The starting design is a nanobody that lies across the strands of its target, a DUF6591 domain-containing protein from Paratractidigestivibacter sp. (the sequence may be one domain of it). Every structure here, like every gain, loss or tie, is a computational estimate rather than a measurement.

Target: MWESDSLFKVSIESPRELTELTWPTVGPASVVPAPESTMGKTDVNTSDRYCVWIGNTPIKSYSAYVDKLMSAGFNVDYSRSEKWFKAKNAEGYDILAEYLGYDTMYIWVDVPEE

Starting nanobody, numbered sequentially rather than by an antibody scheme: QVQLQESGGGLVQAGGSLRVSCAASGRPGRIFRAAWFRQAPGKEREFLAAMIHVRVIYYGDSVRGRFTISRDYAKNSVDLQLDGLRPEDTAVYYCAASTELSDGVGPEDFDYWGQGTQVTVSS

The two are predicted to dock like this:
Amino acid sequence: MWESDSLFKVSIESPRELTELTWPTVGPASVVPAPESTMGKTDVNTSDRYCVWIGNTPIKSYSAYVDKLMSAGFNVDYSRSEKWFKAKNAEGYDILAEYLGYDTMYIWVDVPEE
Amino acid sequence: QVQLQESGGGLVQAGGSLRVSCAASGRPGRIFRAAWFRQAPGKEREFLAAMIHVRVIYYGDSVRGRFTISRDYAKNSVDLQLDGLRPEDTAVYYCAASTELSDGVGPEDFDYWGQGTQVTVSS
Repeated sequence: MWESDSLFKVSIESPRELTELTWPTVGPASVVPAPESTMGKTDVNTSDRYCVWIGNTPIKSYSAYVDKLMSAGFNVDYSRSEKWFKAKNAEGYDILAEYLGYDTMYIWVDVPEE
Repeated sequence: QVQLQESGGGLVQAGGSLRVSCAASGRPGRIFRAAWFRQAPGKEREFLAAMIHVRVIYYGDSVRGRFTISRDYAKNSVDLQLDGLRPEDTAVYYCAASTELSDGVGPEDFDYWGQGTQVTVSS
């Protein structure tokens, strides 16, 4: 845990203002399966990067979503733990999916590097 | 290669505030951990604050309640708001980052360092 004269830990909770979210059909998110939950908040949405909080996602639903990502081709150079998943697809799209607690996950997609 | 550049340092009177910023450039990739440290002449480098991904913040006890770390993943920047400044806060402030998904917040846990920005607090 902490060994020296103290770190003070503050956990960041999910954004309080999760609302109905339509999964994008263009840009980086378009190659990623939509999560089952439609409650979310977009953090980043550029031509190169899509990042989003998705609520109503208990740990089992998060795990099922990771299975869905792998089945959709996000299984190149992958690494998986109970609460986070990192992988690429064949085209080089890079995804991170992480369970944050509080029935909330974070999805981060980057387009391939050039 | 991630290159970090601090800005926002300067001279301020005691009781004042500054905001220091850390911008990443080059091939930033995913920065999973970012931190601020400081070092005054003749002292060891001191941990101030860190963010682990989007969910966990650590503060050193000496700055708890006075300094606030924040981030902007779209701009790959990490800022530290310095409030209630005192002359003993005078130091070079350093930004550090890691692309490894882990929880370490010691100086040895960060692969990339900025050159530092001077903060000087006059009495």

In CDR2, the backbones of Arg55, Ile57 and Tyr59 hydrogen-bond to those of target Ile12, Val10 and Phe8, like an added strand. His53 and Arg55 engage target Glu98, while Val54 rests on target Leu100 and Tyr106. In CDR1, Arg30 forms salt bridges with target Asp94 and Asp110 and, with Phe32, covers target Leu96. From CDR3, Leu101 touches target Trp84.

Every swap is in the nanobody, and each candidate is built on and compared with the baseline, the best design so far.

## Candidate 1

Gly104→Lys leaves computed binding about level. Neither residue makes a steady target contact from this CDR3 position, which may be why the added charge is tolerated. Elsewhere, binder Arg55 trades its salt bridge with target Glu98 for one with Asp43. The baseline stays.

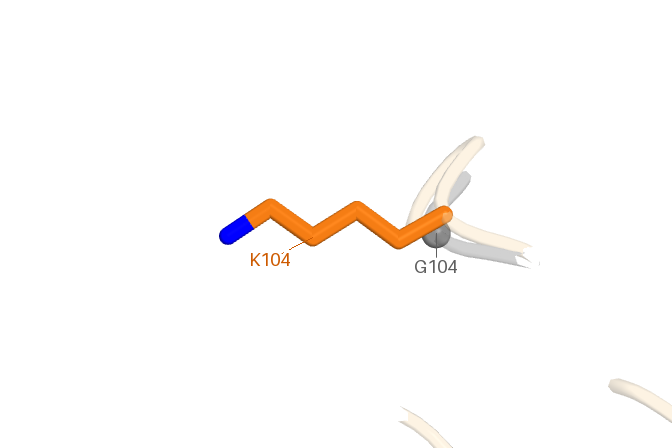
Gly104→Lys with the old binder laid onto the new pose, old residue gray and new orange; target residues, blue in close-ups, are too distant to appear. Throughout, dashed lines are the polar contacts of just the one model drawn; some don't hold up in repeat predictions, and the text doesn't count them.

## Candidate 2

Gly29→Ile + Ile57→Thr ranks worse. Gly29 has no steady contact, whereas Ile57 pairs with the backbone of target Val10 and leans on Ile12. Threonine offers less nonpolar surface, and isoleucine could stiffen CDR1, but the new pose is too uncertain to confirm either effect.

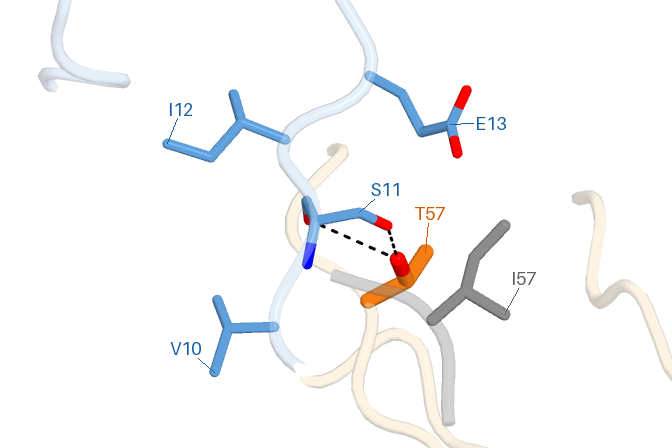
Ile57→Thr beside target Val10, Ser11, Ile12 and Glu13.

## Candidate 3

Val54→Leu + Arg55→Leu is predicted to destabilize the complex, and no reliable pose emerges. Leucine at 55 cannot keep the salt bridge to target Glu98. At 54, a longer side chain may fit poorly against target Leu100 and Tyr106.

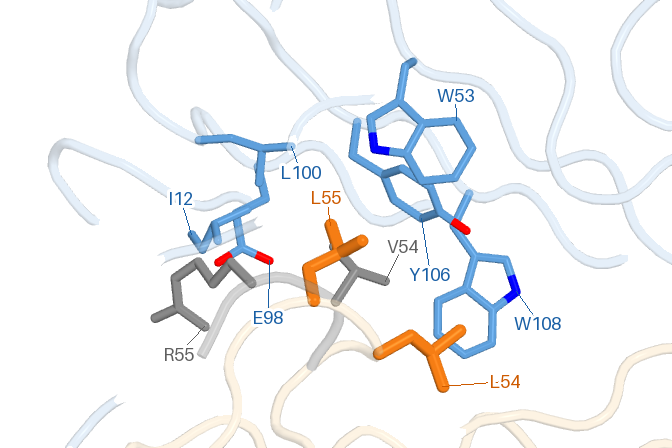
Val54→Leu + Arg55→Leu near target Glu98, Leu100 and Tyr106.

## Candidate 4

With Arg30→Glu + Phe32→Leu, computed binding goes down. The placement is uncertain, but glutamate would bring negative charge to target Asp94 and Asp110, where arginine forms salt bridges. Repulsion is a plausible cause, though the aromatic ring over target Leu96 is lost too.

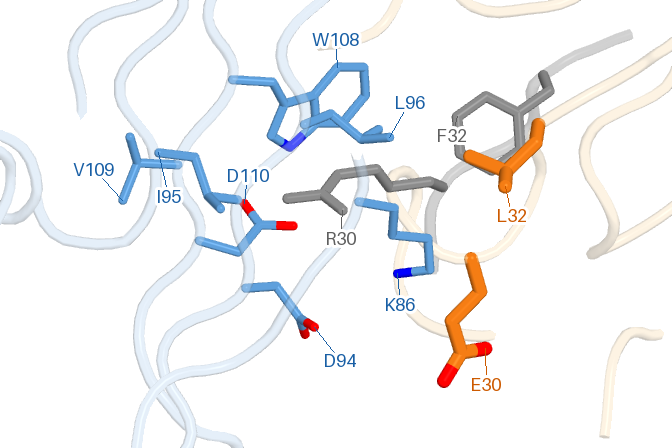
Arg30→Glu + Phe32→Leu near target Asp94, Leu96 and Asp110.

## Candidate 5

Pro28→Thr + Asp111→Glu ranks about even with the baseline and is not kept. Neither original residue holds the target steadily. Thr28 only grazes target Glu113, and binder Glu111 stays unengaged, consistent with both positions being peripheral.

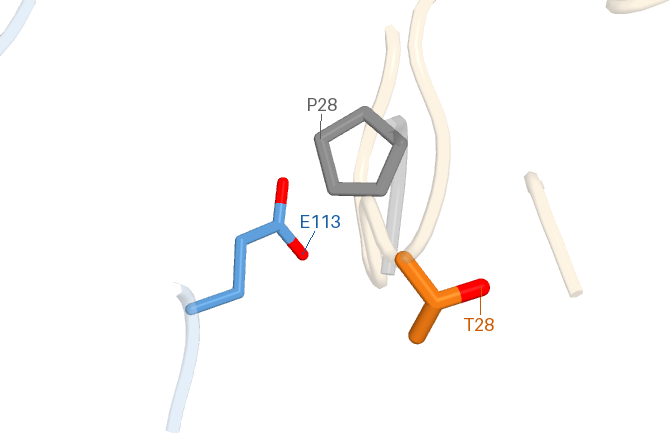
Pro28→Thr near target Glu113, with the old binder laid onto the new pose.

## Candidate 6

Phe32→Trp + Tyr58→Thr is inferior by the score. Phe32 sits on target Leu96, and Tyr58 lies along target Leu7 and Lys9. The larger ring may crowd the first site and threonine may leave the second uncovered, although the model cannot settle on a pose.

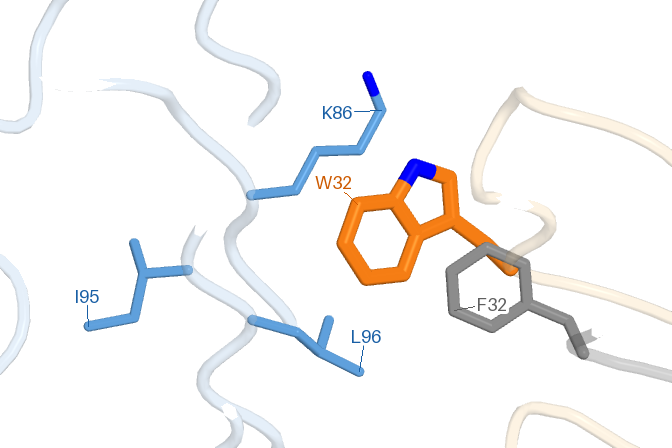
Phe32→Trp beside target Lys86, Ile95 and Leu96.

## Candidate 7

Arg30→Lys is predicted to stabilize the complex and becomes the baseline. Lysine keeps both salt bridges, the hydrogen bond to target Asp94's backbone and the packing on target Leu96 and Trp108. It gives up the Ile95 contact and the bond to Trp108's backbone.

The slimmer charged tip may suit this acidic patch better. Meanwhile binder Phe32 reaches target Lys86, and binder Arg55 gains target Asp43 and Trp53, though those shifts also occur in candidate 1 without benefit.

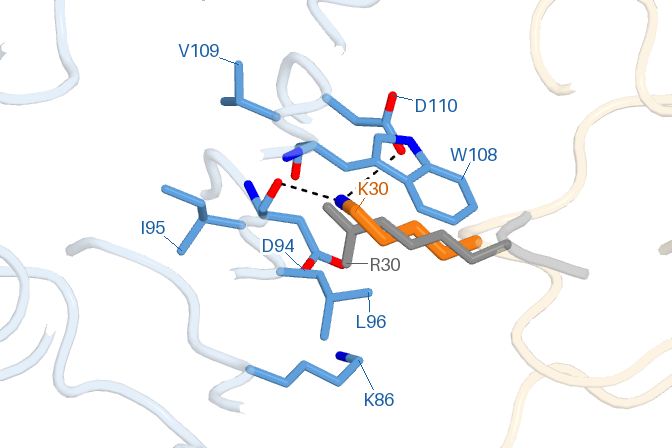
Arg30→Lys among target Asp94, Leu96, Trp108 and Asp110.

## Candidate 8

Gly29→Ser + Tyr58→Arg ranks far worse, with no dependable pose. Tyr58 rests on target Lys9, so arginine could set two positive charges side by side. Gly29 merely brushes target Arg49 and Glu113, but its flexibility may matter to the loop.

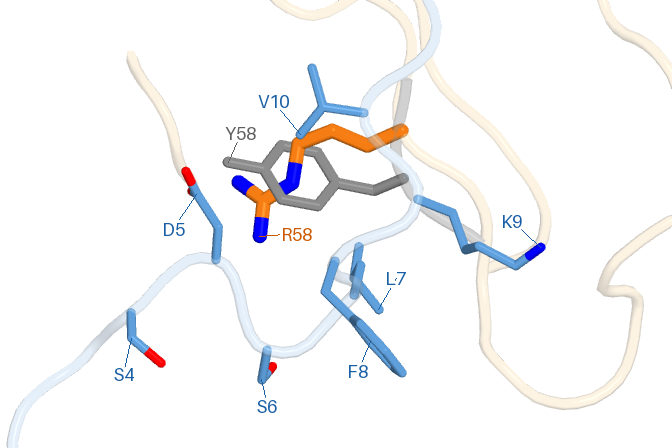
Tyr58→Arg along target Leu7, Phe8, Lys9 and Val10.

## Candidate 9

Computed binding goes down for Ile31→Phe + Phe32→Trp. Position 31 loses its faint touch on target Trp108, while Trp32 adds that residue to its contacts with Lys86 and Leu96. However, binder Lys30 loses its hydrogen bond to target Asp94 and its Leu96 packing, and binder Ile57 unpairs from target Val10. The extra bulk may displace more useful interactions.

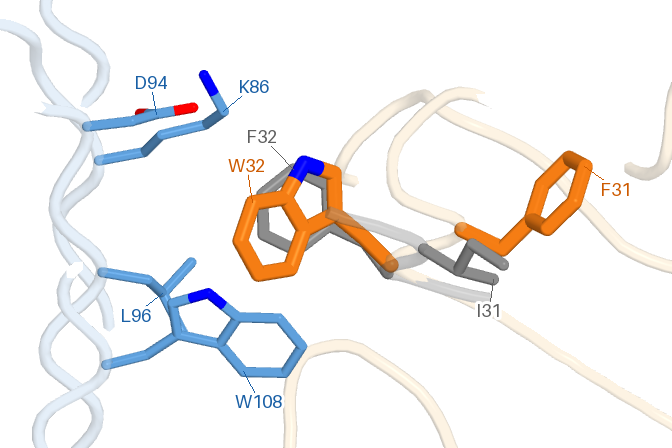
Ile31→Phe + Phe32→Trp near target Lys86, Leu96 and Trp108.

## Candidate 10

Phe32→Asn + Val54→Ile is predicted to destabilize the complex greatly. Small, polar asparagine would poorly replace a ring lying on target Lys86 and Leu96. Isoleucine adds bulk where Val54 meets target Tyr106 and Trp108. With the pose unresolved, both explanations are tentative.

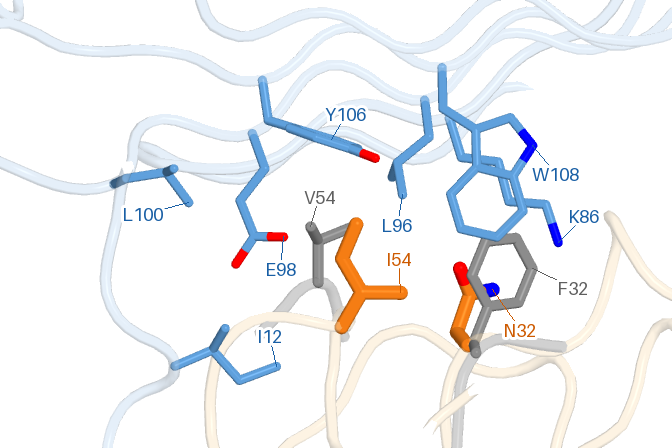
Phe32→Asn + Val54→Ile near target Lys86, Leu96, Tyr106 and Trp108.

## Candidate 11

Lys30→Tyr + Val56→Leu is inferior by the score. Tyr30 still covers target Leu96 and Trp108 but loses both salt bridges and the hydrogen bond to Asp94. Leu56 touches target Lys9 just as valine does, making the missing charge the likelier cause.

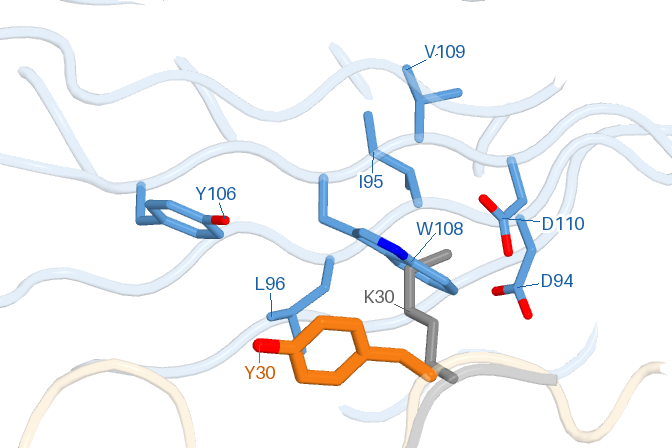
Lys30→Tyr facing target Asp94, Leu96, Trp108 and Asp110.

## Candidate 12

Ile52→Thr + Gly104→Lys ranks better, and both swaps enter the baseline. Neither position contacts the target steadily, before or after. Next to Thr52, binder His53 gains packing on target Tyr106 and Trp108 while losing it on Glu98, suggesting that CDR2 settles differently. Gly104→Lys alone was neutral on the earlier baseline, which hints at Thr52 without isolating it.

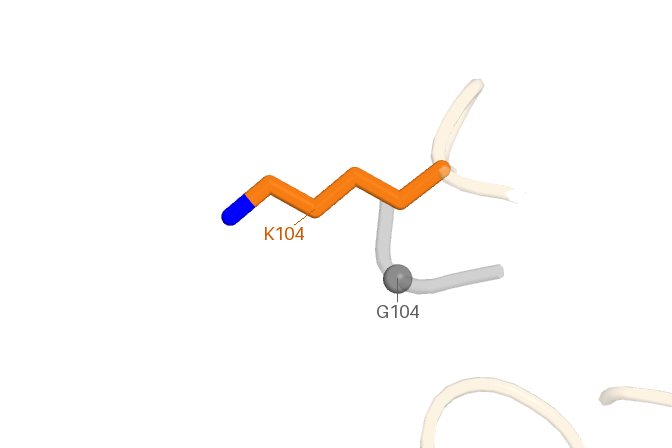
Gly104→Lys, with no target residue near enough to draw.

## Candidate 13

With Pro28→Thr + Lys30→Ile, computed binding goes down sharply. Position 28 remains unengaged. Ile30 keeps the packing on target Leu96 and Trp108 but forfeits the polar links to Asp94 and Asp110. Since Thr28 was tolerated in candidate 5, the lost charge again seems responsible.

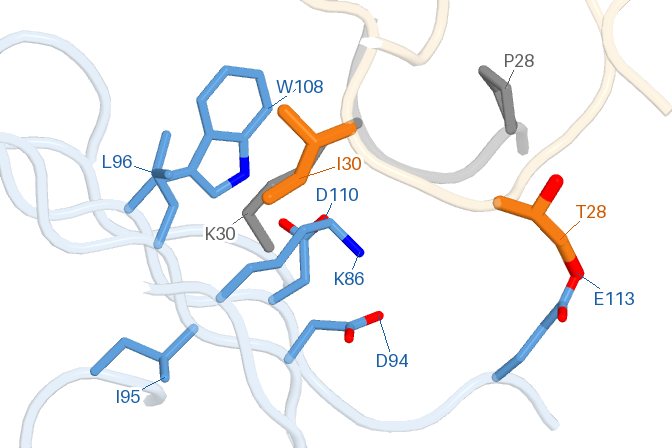
Pro28→Thr + Lys30→Ile with target Asp94, Leu96, Trp108, Asp110 and Glu113.

## Candidate 14

Leu101→Ile + Ser102→Asp is superior by the score, and the pair is carried forward. Ile101 keeps leucine's contact with target Trp84 and also reaches Leu96, perhaps because its different branching fits this nonpolar patch better. Position 102 makes no steady contact either way, though an indirect contribution remains possible.

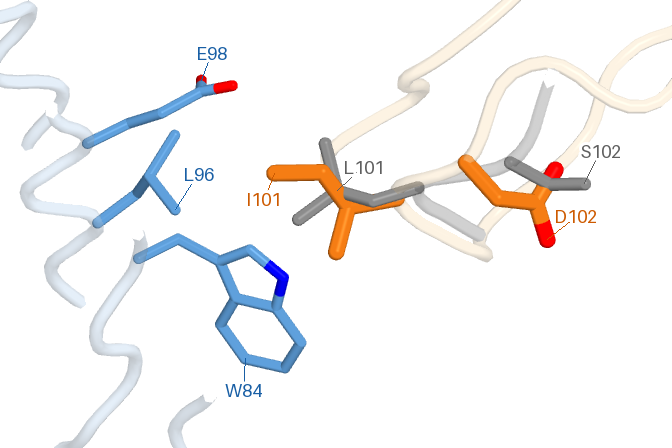
Leu101→Ile + Ser102→Asp near target Trp84, Leu96 and Glu98.

## Candidate 15

His53→Tyr ranks worse. Tyrosine retains the hydrogen bond to target Glu98 and the packing on Tyr106 and Trp108, and even adds Leu96. These contacts do not explain the decline, though the larger ring may be a strained fit.

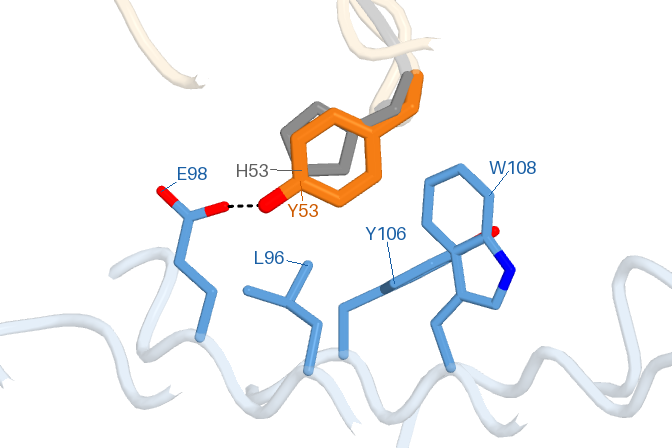
His53→Tyr among target Leu96, Glu98, Tyr106 and Trp108.

## Candidate 16

Gly29→Val + Val105→Ile is far inferior by the score. Val29 turns a glancing contact with target Arg49 into a backbone hydrogen bond, and position 105 stays on target Leu7. The contacts offer no explanation, but a branched residue may restrict a loop shape that glycine allows.

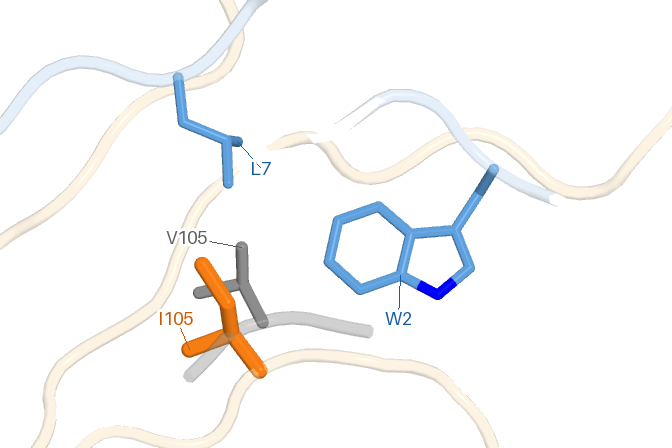
Val105→Ile beside target Trp2 and Leu7.

## Candidate 17

Arg27→Lys + Val54→Pro is predicted to destabilize the complex severely. Position 27 leaves target Asp48 for a salt bridge with Glu114. Pro54 keeps target Tyr106 but exchanges Leu100 for Leu96 and Trp108. Proline's rigid backbone may distort CDR2, although either swap could carry the cost.

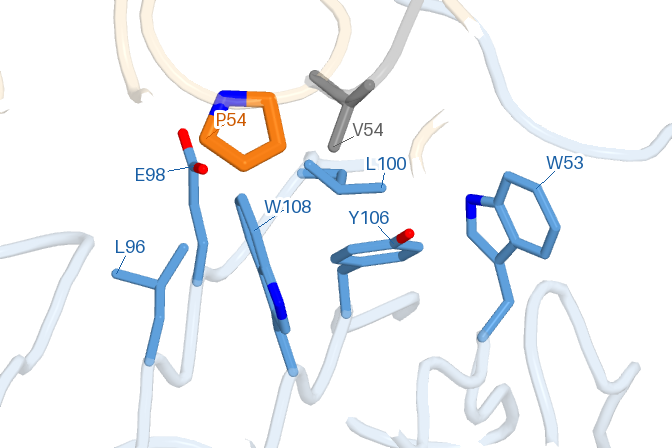
Val54→Pro near target Leu96, Leu100, Tyr106 and Trp108.

## Candidate 18

Ile31→Tyr + His53→Arg ranks much worse. Tyr31 loses isoleucine's light contact with target Trp108. Arg53 forms a salt bridge with target Glu98, but leaves Tyr106 and Trp108 and approaches the like-charged Lys9. Repulsion and lost aromatic packing may outweigh the new ion pair.

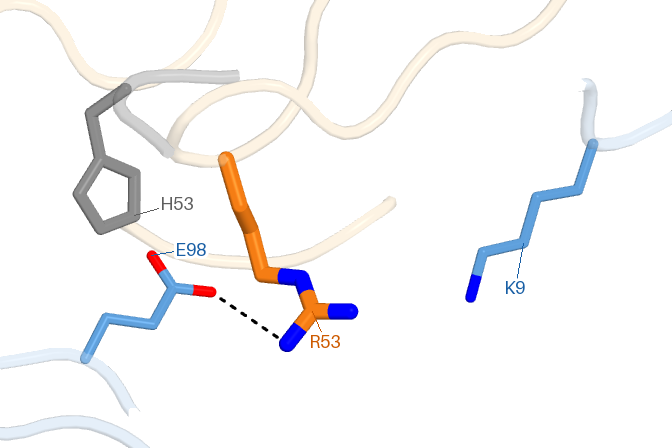
His53→Arg near target Lys9 and Glu98, with the old binder laid onto the new pose.

## Candidate 19

Computed binding goes down steeply with His53→Val + Ile57→Tyr, and the pose cannot be trusted. Valine cannot supply histidine's side-chain hydrogen bond to target Glu98. A bulky tyrosine might also disturb position 57's backbone pairing with target Val10.

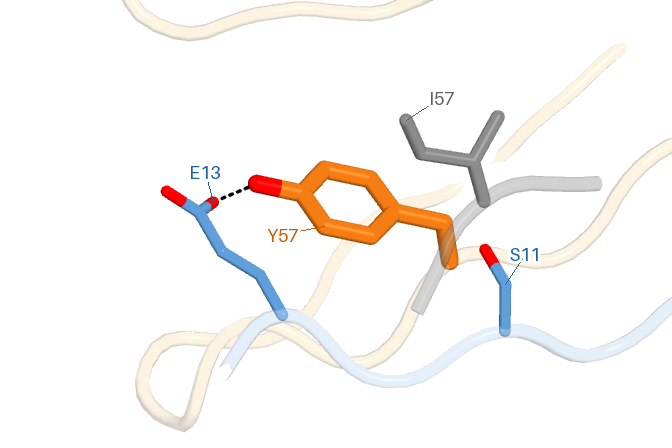
Ile57→Tyr beside target Ser11 and Glu13.

## The resulting design

The best design overall is candidate 14, carrying Arg30→Lys + Ile52→Thr + Leu101→Ile + Ser102→Asp + Gly104→Lys. It ranks far better than the start, and its interface is predicted with confidence.

Final sequence: QVQLQESGGGLVQAGGSLRVSCAASGRPGKIFRAAWFRQAPGKEREFLAAMTHVRVIYYGDSVRGRFTISRDYAKNSVDLQLDGLRPEDTAVYYCAASTEIDDKVGPEDFDYWGQGTQVTVSS

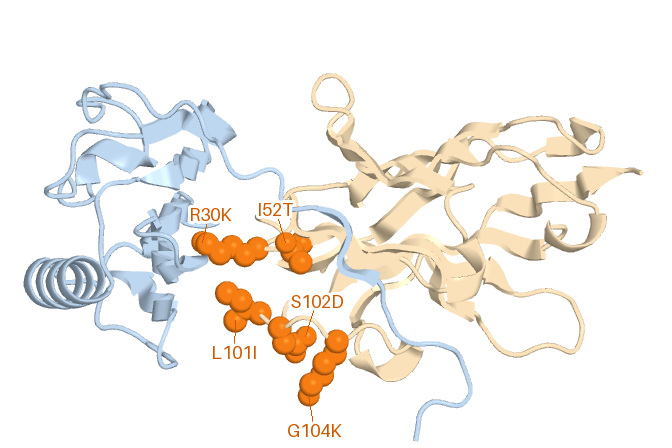
The whole final complex, target pale blue and binder pale orange, with side chains that differ from the start as orange spheres.

## What the target wants

The predictions favor a positive charge at binder position 30, lysine over arginine, bridging target Asp94 and Asp110 while lying across Leu96 and Trp108. Around it, they favor moderately sized nonpolar side chains: Phe32 on target Lys86, Leu96 and Trp108, and Ile101 on target Trp84 and Leu96.

In CDR2, the preferred arrangement has His53 bonding to target Glu98 and packing on its aromatic neighbors, a compact Val54 on target Leu100 and Tyr106, and Arg55 paired with target Asp43. Ile57 and Tyr59 hold the backbones of target Val10 and Phe8, while Tyr58 covers target Leu7 and Lys9. Thr52, Asp102 and Lys104 are worth retaining, though none has a steady contact or a separately demonstrated benefit.

The models argue against neutral or acidic residues at 30, tyrosine at 53 and positive charges near target Lys9. Replacing Gly29, Phe32, Val54 or Ile57 also looks risky, although each was changed only alongside another swap. On this surface, additional contacts alone do not reliably raise predicted binding.